An antibody Fv against a bacterial cold shock domain

A surface made mostly of loops poses a mixed chemical problem: exposed backbone groups, small hydrophobic side chains and charges lie close together, and each gives up water when a binder covers it. The target here is a cold shock domain-containing protein from Betaproteobacteria, possibly a single domain of it, and the binder is an antibody Fv. All structures, and all gains, losses and neutral effects, are estimated by computation rather than measured.

Target sequence: MANARYRGILNAYNPVKGIGFIRREKGKDVFVLYSDFVTADGDSAAVVGTQIEFELEEPQSPKGPRAKNVIIVG

Starting design: VH: EVQLVESGGGLVQPGGSLRLSCAASEFTISSYAMSWVRQAPGKGLEWVSVIFKRGVTYYADSVKGRFTISRDSSKNTLYLQMNSLRAEDTAVYYCARLNGRIGFDYWGQGTLVTVSS VL: DIQMTQPPSPLFASVGDRVTITCRASQSISKYLAWYQQKPGKAPKLLIYKASTLQSGVPSRFSGSGSETEFTLTISSLQPDDFATYYCQQVLRLPLTFGQGTKVEIK

Structure prediction before any mutation:
């Protein structure tokens, strides 16, 4: 069964630590870590405002939703 | 001019191990994502593995658990440790620099790995 | 995984011909497609990136077009140096998949 994929905008990203959040149209912001990127150059093109496509980690962590298999679309 | 020079290929029996090296010059290897790409004799290109700038690694499903990509920044060298080799791993192995979503802008000459009884 | 499909090889052509090679992605890759040329016994050489941008040093007879799922490499007037195998590759996301290659051979 293929996982659902969502889109959002990277609204915060610390490029030193490789930690950020994806803003969705609906729902809480989604945590993303540099190692979650499967874009061709990892998180190298990740900047605030970047369009992001991702899956949600399941089961959801008590800390909130986390992204998996993240790609930079824009 | 950027150069990538592979070495370490050879003839090995199934189940054996081999370590490939790729010496880089005219750029710092840790400043780019680096990949191995292979080509079986008479066949097309197959991406094998990548190590990103931050050191995160990914592998093609065909080699997961058997191959390990690594680098040594002090020697400006990329490595591919190949364990549990199979006949279908027979290929020319290229070291290639990944320049983001541009693609592989520099390639080495390749080194041949032959896995045969 | 994103599969990349090129038409069956070989493609026969004569010097001076306009040659068109197509590449289809199984899902949208936006513009993130690279084209490579490979001659026997040599490493691939990047020709075109981001679907339509020529790599430095590539002759202007080469051009690329397309987006999303359908892409084309065109050689406007085939030269003797252009008999080679051409690969497309999606560079949007891992695993970085190549087409099977299209060999351009003398007619």
């Amino acid at each position: 069964m293929a996982n659902a994929r969502y889109r959002g905008i990277l609204n915060a990203y610390n490029p030193v630590k490789g930690i950020g959040f994806i803003r969705r149209e609906k729902g809480k912001d989604v945590f993303v870590l540099y190692s979650d990127f499967v874009t061709a150059d990892g998180d190298s093109a990740a900047v605030v405002g970047t369009q992001i496509e991702f899956e949600l980690e399941e089961p959801q962590s008590p800390k909130g939703p986390r992204a998996k298999n993240v790609i930079i679309v824009g | 001019e950027v150069q990538l020079v592979e070495s370490g290929g050879g003839l090995v029996q199934p189940g054996g191990s081999l370590r490939l090296s790729c010496a880089a010059s005219e750029f710092t290897i840790s400043s780019y994502a680096m990949s191995w790409v292979r080509q079986a004799p008479g066949k097309g290109l197959e991406w094998v593995s990548v190590i990103f700038k931050r050191g995160v690694t990914y592998y093609a499903d065909s080699v997961k658990g058997r191959f390990t990509i690594s680098r040594d920044s002090s020697k400006n060298t990329l490595y591919l440790q190949m364990n549990s080799l199979r006949a279908e791993d027979t290929a020319v192995y290229y070291c290639a620099r990944l320049n983001g979503r541009i693609g592989f802008d520099y390639w080495g000459q390749g080194t041949l790995v032959t896995v045969s009884s | 995984d994103i599969q990349m499909t090129q038409p069956p090889s070989p493609l026969f052509a004569s010097v001076g011909d306009r040659v068109t090679i197509t590449c289809r992605a199984s899902q949208s890759i936006s513009k993130y497609l690279a084209w490579y040329q490979q001659k026997p016994g040599k490493a691939p050489k990047l020709l075109i990136y981001k679907a339509s941008t020529l790599q430095s040093g590539v002759p202007s007879r080469f051009s690329g077009s397309g987006s999303e799922t359908e892409f084309t490499l065109t050689i406007s007037s085939l030269q003797p140096d252009d008999f080679a195998t051409y690969y497309c590759q999606q560079v949007l996301r891992l695993p970085l998949t190549f087409g099977q290659g299209t060999k351009v051979e003398i007619k």

Binder residues carry H: or L: for the heavy or light chain and are numbered sequentially along each; target residues have no prefix. The site centres on a short helix holding Y34 and S35 and the following loop, which includes the acids D41 and D43. Initially, CDR-H2 lies against the helix and loop, CDR-H3 reaches T39, A40 and I72, and CDR-L3 forms backbone hydrogen bonds with V38 and A40. Each candidate is made from, and compared with, the best design so far.

The first candidate, H:R54Q in CDR-H2, is predicted to be damaging. The arginine forms a salt bridge with D43, rests against Y34 and hydrogen-bonds to the backbone of P15 and V16. Glutamine, shorter and neutral, instead touches V38 and bonds to its backbone in a different pose, which suggests that the arginine helps position the antibody.

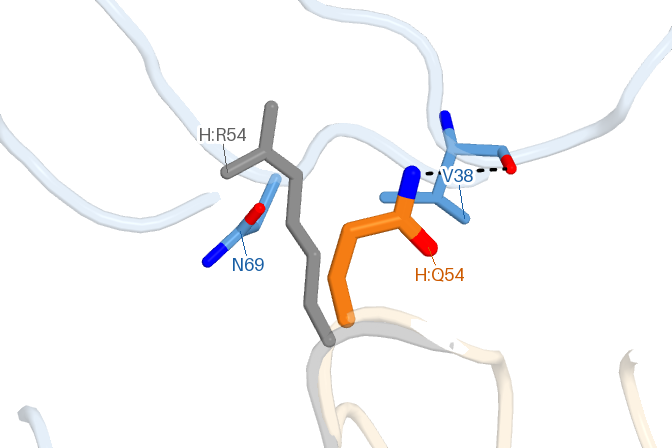
H:R54Q near V38 and N69, with the old binder laid onto the new pose; in close-ups the old side chain is gray, the new one orange and the target's residues blue. Here and below, any dashes link polar atoms that lie close in one sampled model; the text follows the consensus of the predictions, so the two can differ.

H:R54F is predicted to be severely damaging. No reliable binding arrangement emerges. An aromatic ring might suit Y34, but it can neither pair with D43 nor donate hydrogen bonds to the target's backbone.

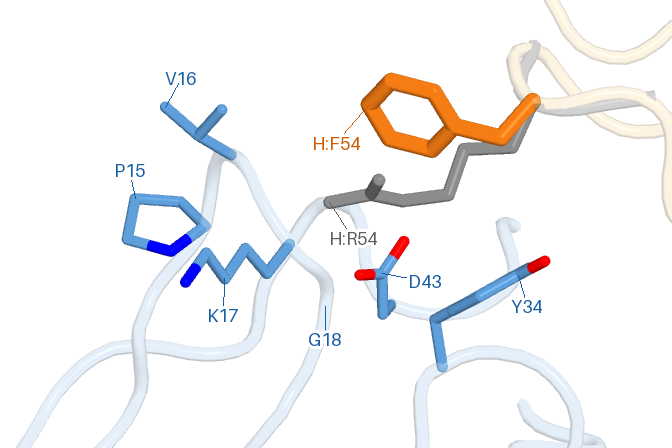
H:R54F near P15, V16, Y34 and D43, with the variant laid onto the earlier design's pose.

In CDR-H3, H:G100V is also predicted to be highly damaging. The glycine only grazes A40 and D41, yet with valine the complex cannot be modelled with confidence. A branched side chain may crowd the interface or restrict a loop shape that glycine permits.

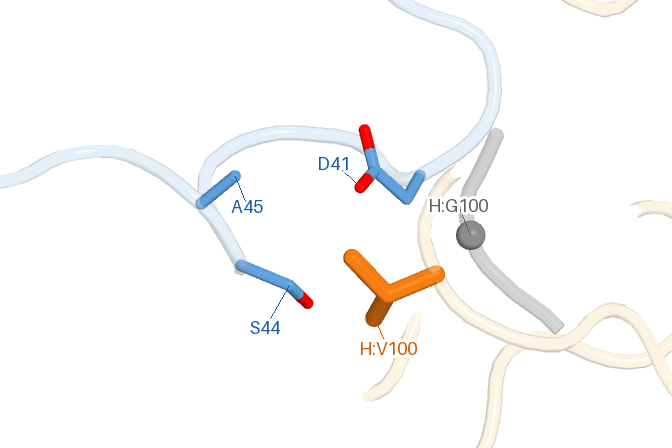
H:G100V beside D41, S44 and A45.

For H:R54L, the prediction is again strongly damaging. The placement of the antibody becomes uncertain. Leucine offers hydrocarbon like the stem of arginine but lacks its charged tip, so hydrophobic contact alone seems insufficient here.

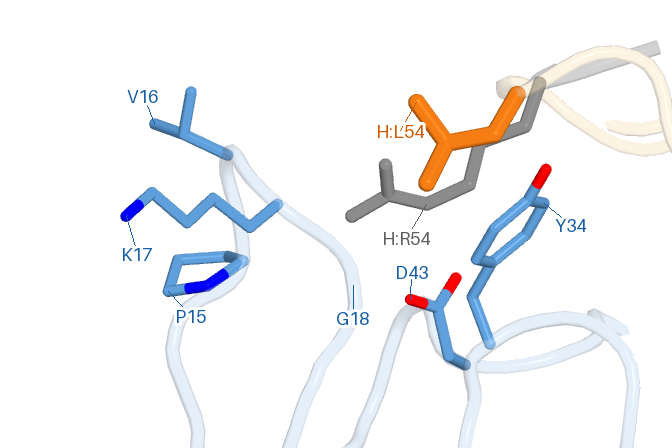
H:R54L near P15, V16, Y34 and D43.

L:L94M, in CDR-L3, is predicted to be tolerated, with no real change. Side-chain contact shifts from V38 to A40, while the backbone hydrogen bond with V38 persists. That bond needs no particular side chain, which may explain the indifference. Leucine is retained.

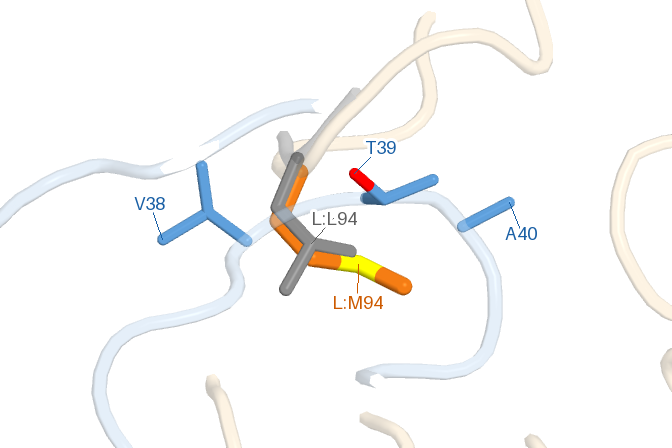
L:L94M beside V38, T39 and A40.

The candidate H:G100R is predicted to be damaging. Where glycine skims A40 and D41, arginine only brushes D41 and forms no salt bridge. A nearby opposite charge is evidently not enough, and this result and the valine one both point to a need for glycine's small size or flexibility.

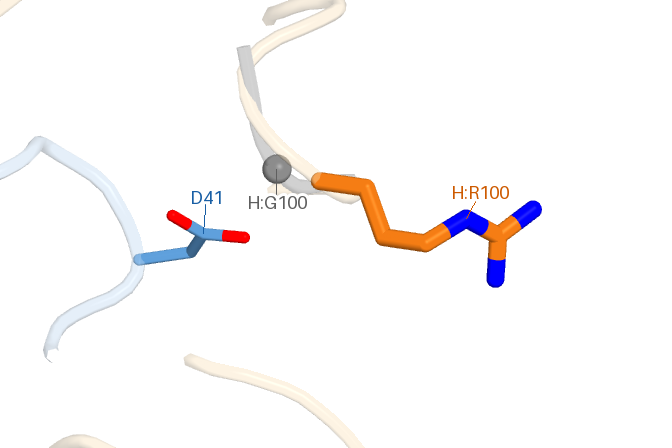
H:G100R near D41.

Together, H:R54K and H:Y58H in CDR-H2 are predicted to be advantageous. Lysine keeps the D43 salt bridge, the Y34 contact and the hydrogen bond to P15, losing the one to V16. Histidine gives up the tyrosine's hydrogen bonds to the S35 and F37 backbone and its packing with V38, and makes only glancing contact with F37 and V38. These losses do not explain the gain, and neither mutation can be credited alone. The pair becomes part of the best design so far.

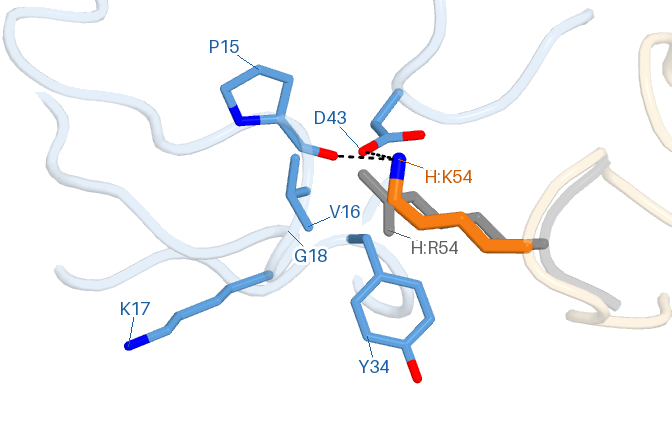
H:R54K, one mutation of the pair, near P15, V16, Y34 and D43.

H:F52Q, also in CDR-H2, is predicted to be tolerated. In this background the phenylalanine covers A40, D41 and G42. Glutamine still lies against D41 and G42 and adds hydrogen bonds to the T39 and A40 backbone. Elsewhere, H:A33 and H:L98 gain contact with D41 and L:L94 with A40, but L:L92 loses its backbone bond with A40. Gains and losses appear to cancel, and phenylalanine stays.

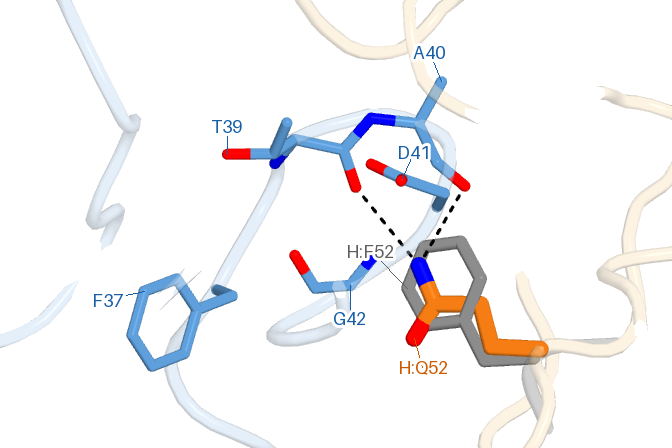
H:F52Q beside T39, A40, D41 and G42.

Further along the same CDR, H:V56I is predicted to be damaging. Both side chains sit against Y34 and S35, so the contacts give no clear reason. The extra carbon may be hard to accommodate beside the helix.

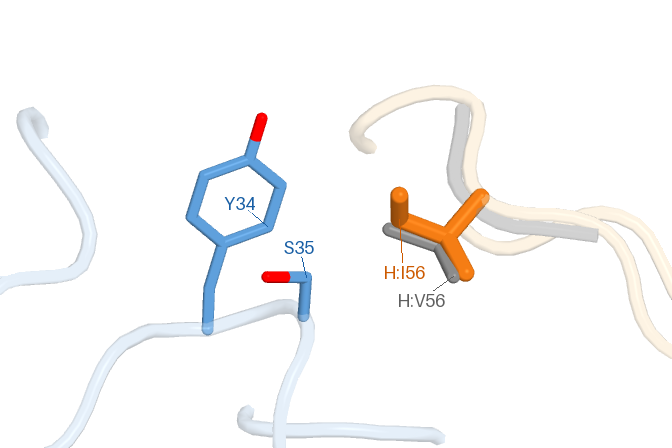
H:V56I against Y34 and S35.

With H:K54P, the predicted effect is severely damaging. Proline still touches Y34 but loses lysine's salt bridge with D43 and hydrogen bond to P15, and L:L96 loses contact with A40. Missing charge and reach are the likely causes, perhaps compounded by a constrained backbone.

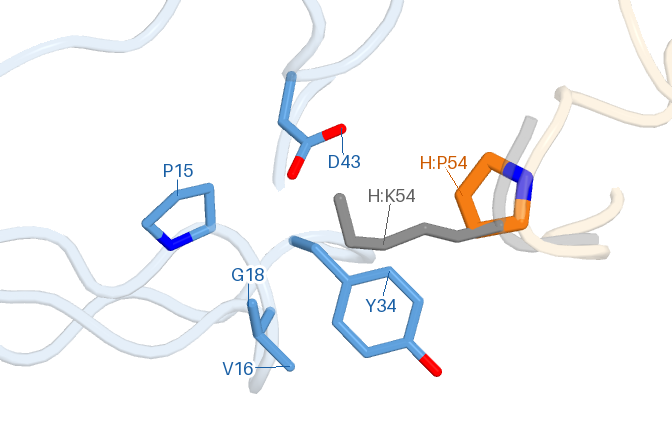
H:K54P near P15, Y34 and D43.

H:F52E is predicted to be very damaging. Of the ring's partners A40, D41 and G42, glutamate keeps only G42, although L:L94 picks up contact with A40. Since the similarly sized glutamine is tolerated, charge is the probable culprit: a carboxylate faces an already acidic loop and cannot donate hydrogen bonds to its backbone.

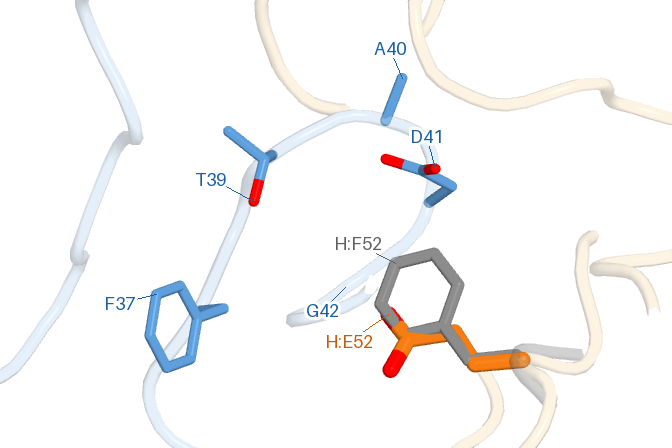
H:F52E beside A40, D41 and G42.

In CDR-L3, L:R93K is predicted to be tolerated. The arginine rests against I71, close to the like charge of target R5. Lysine preserves the I71 contact and avoids that close approach, but to no net benefit, so arginine remains.

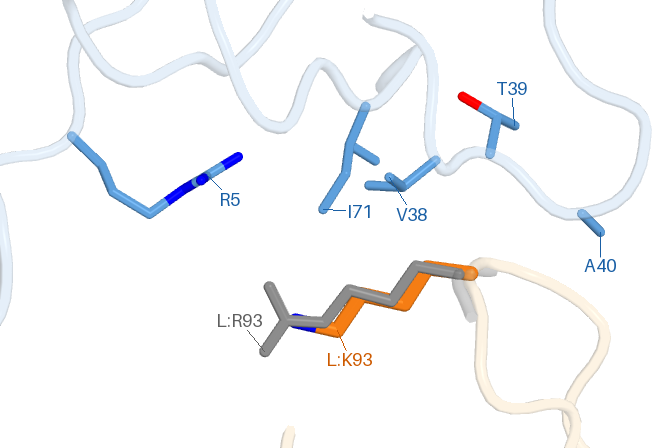
L:R93K near R5 and I71.

The CDR-H1 mutation H:A33T is predicted to be advantageous. Alanine hardly reaches D41, whereas threonine hydrogen-bonds to it. The hydroxyl plausibly repays some of the cost of shielding this acid from water while adding little bulk. The mutation joins the best design so far.

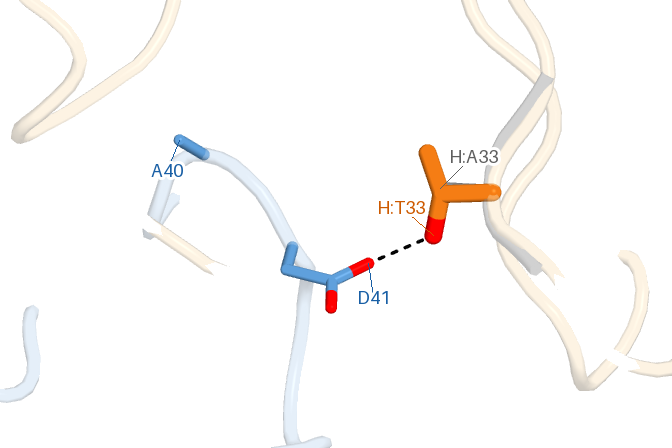
H:A33T beside A40 and D41.

L:R93N is predicted to be tolerated, leaving the design about level. Asparagine keeps the I71 contact and removes the positive charge near R5, and a salt bridge appears elsewhere between H:K53 and D41. As with lysine, relieving the apparent repulsion achieves little, suggesting that it is weak. The mutation is not kept.

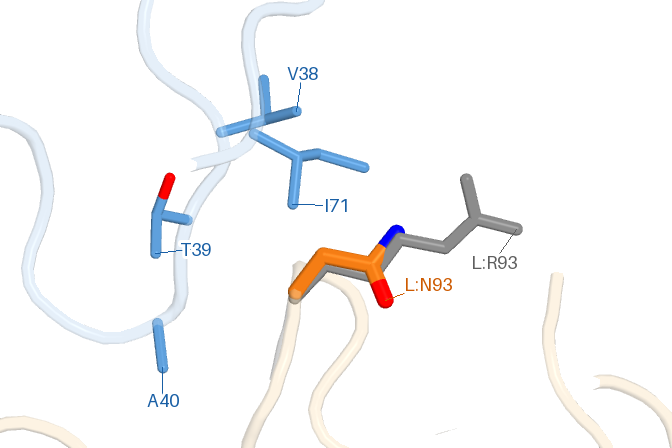
L:R93N near V38, A40 and I71.

Combining H:K54Y with H:R101Y in CDR-H3 is predicted to be severely damaging. No dependable model of the complex results. The pair removes both the lysine that engages D43 and P15 and an arginine that lies against T39 and I72 and hydrogen-bonds to the I72 and G74 backbone. The loss fits the other uncharged replacements of H:54, but blame cannot be divided.

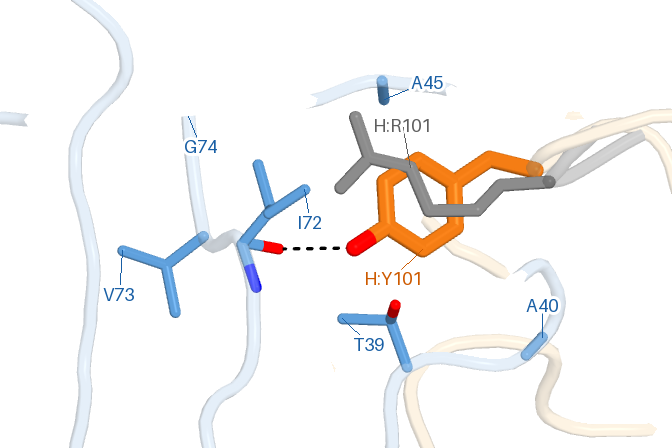
H:R101Y, one mutation of the pair, near T39, I72 and G74.

The pairing of H:F52I and H:R101L is predicted to be strongly damaging as well. Isoleucine retains only G42 of the ring's partners, and leucine, unable to reproduce the arginine's hydrogen bonds, just skims T39 and A40. L:Y32 also loses its bond to the G74 backbone, while L:L94 gains contact with A40. Either mutation, or both, could be responsible.

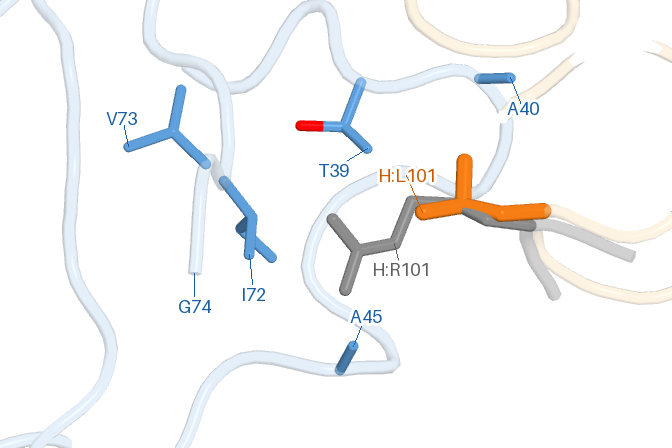
H:R101L, one mutation of the pair, near T39, A40, I72 and G74.

H:I102D, in CDR-H3, is predicted to be advantageous, and is carried forward. Neither side chain makes lasting contact with the target. The salt bridge between H:K53 and D41 appears, but it also does so with L:R93N, without benefit, so it is not a sufficient explanation. An indirect effect on loop shape is possible.

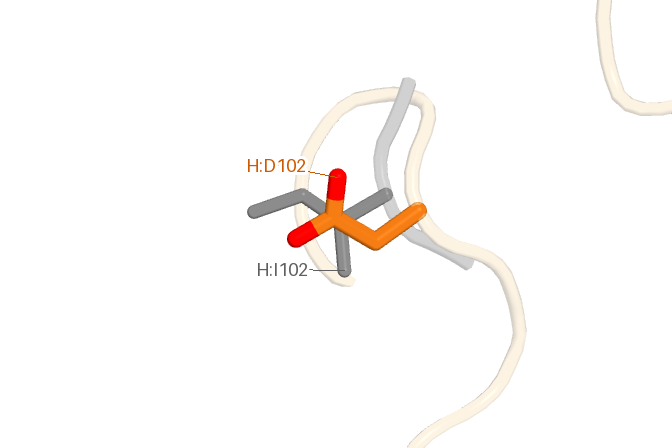
H:I102D, with no target residue close enough to be drawn.

The best design overall carries H:A33T, H:R54K, H:Y58H and H:I102D. It is predicted to be far better than the start, and its interface is modelled with confidence.

Final design: VH: EVQLVESGGGLVQPGGSLRLSCAASEFTISSYTMSWVRQAPGKGLEWVSVIFKKGVTHYADSVKGRFTISRDSSKNTLYLQMNSLRAEDTAVYYCARLNGRDGFDYWGQGTLVTVSS VL: DIQMTQPPSPLFASVGDRVTITCRASQSISKYLAWYQQKPGKAPKLLIYKASTLQSGVPSRFSGSGSETEFTLTISSLQPDDFATYYCQQVLRLPLTFGQGTKVEIK

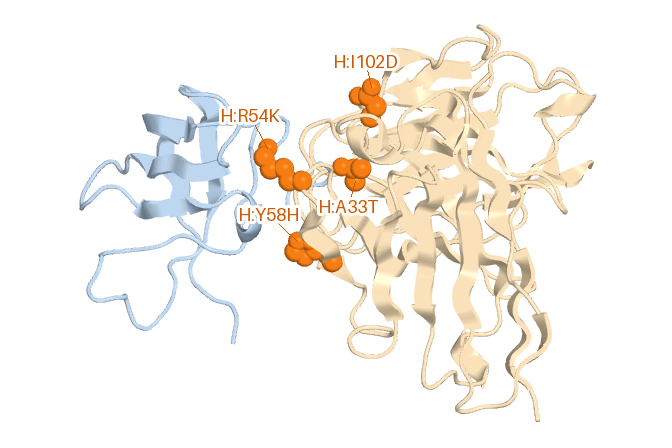
The final complex, with the target pale blue, the binder pale orange and the side chains that differ from the start shown as orange spheres.

The predictions favor a binder that meets the acidic loop with well-placed donors and positive charges. H:54 needs a long basic side chain, lysine or arginine, to reach D43 and the P15 backbone alongside Y34. D41 is served by a small hydroxyl at H:33, and in the final model also by H:K53. H:52 suits phenylalanine or glutamine over the loop around G42, H:56 prefers valine to isoleucine at the helix, and H:100 is best left as glycine. Arginine at H:101 holds the backbone near the target's C-terminus and is worth keeping, although it is only ever replaced alongside another mutation. Aspartate is favored at H:102 for reasons that remain unclear.

In the light chain, L:92 and L:94 supply backbone hydrogen bonds to A40 and V38, with leucine or methionine acceptable at L:94 and arginine, lysine or asparagine at L:93. The changes that the predictions most disfavor are removing the charge at H:54, placing an acid at H:52, and adding bulk at H:100.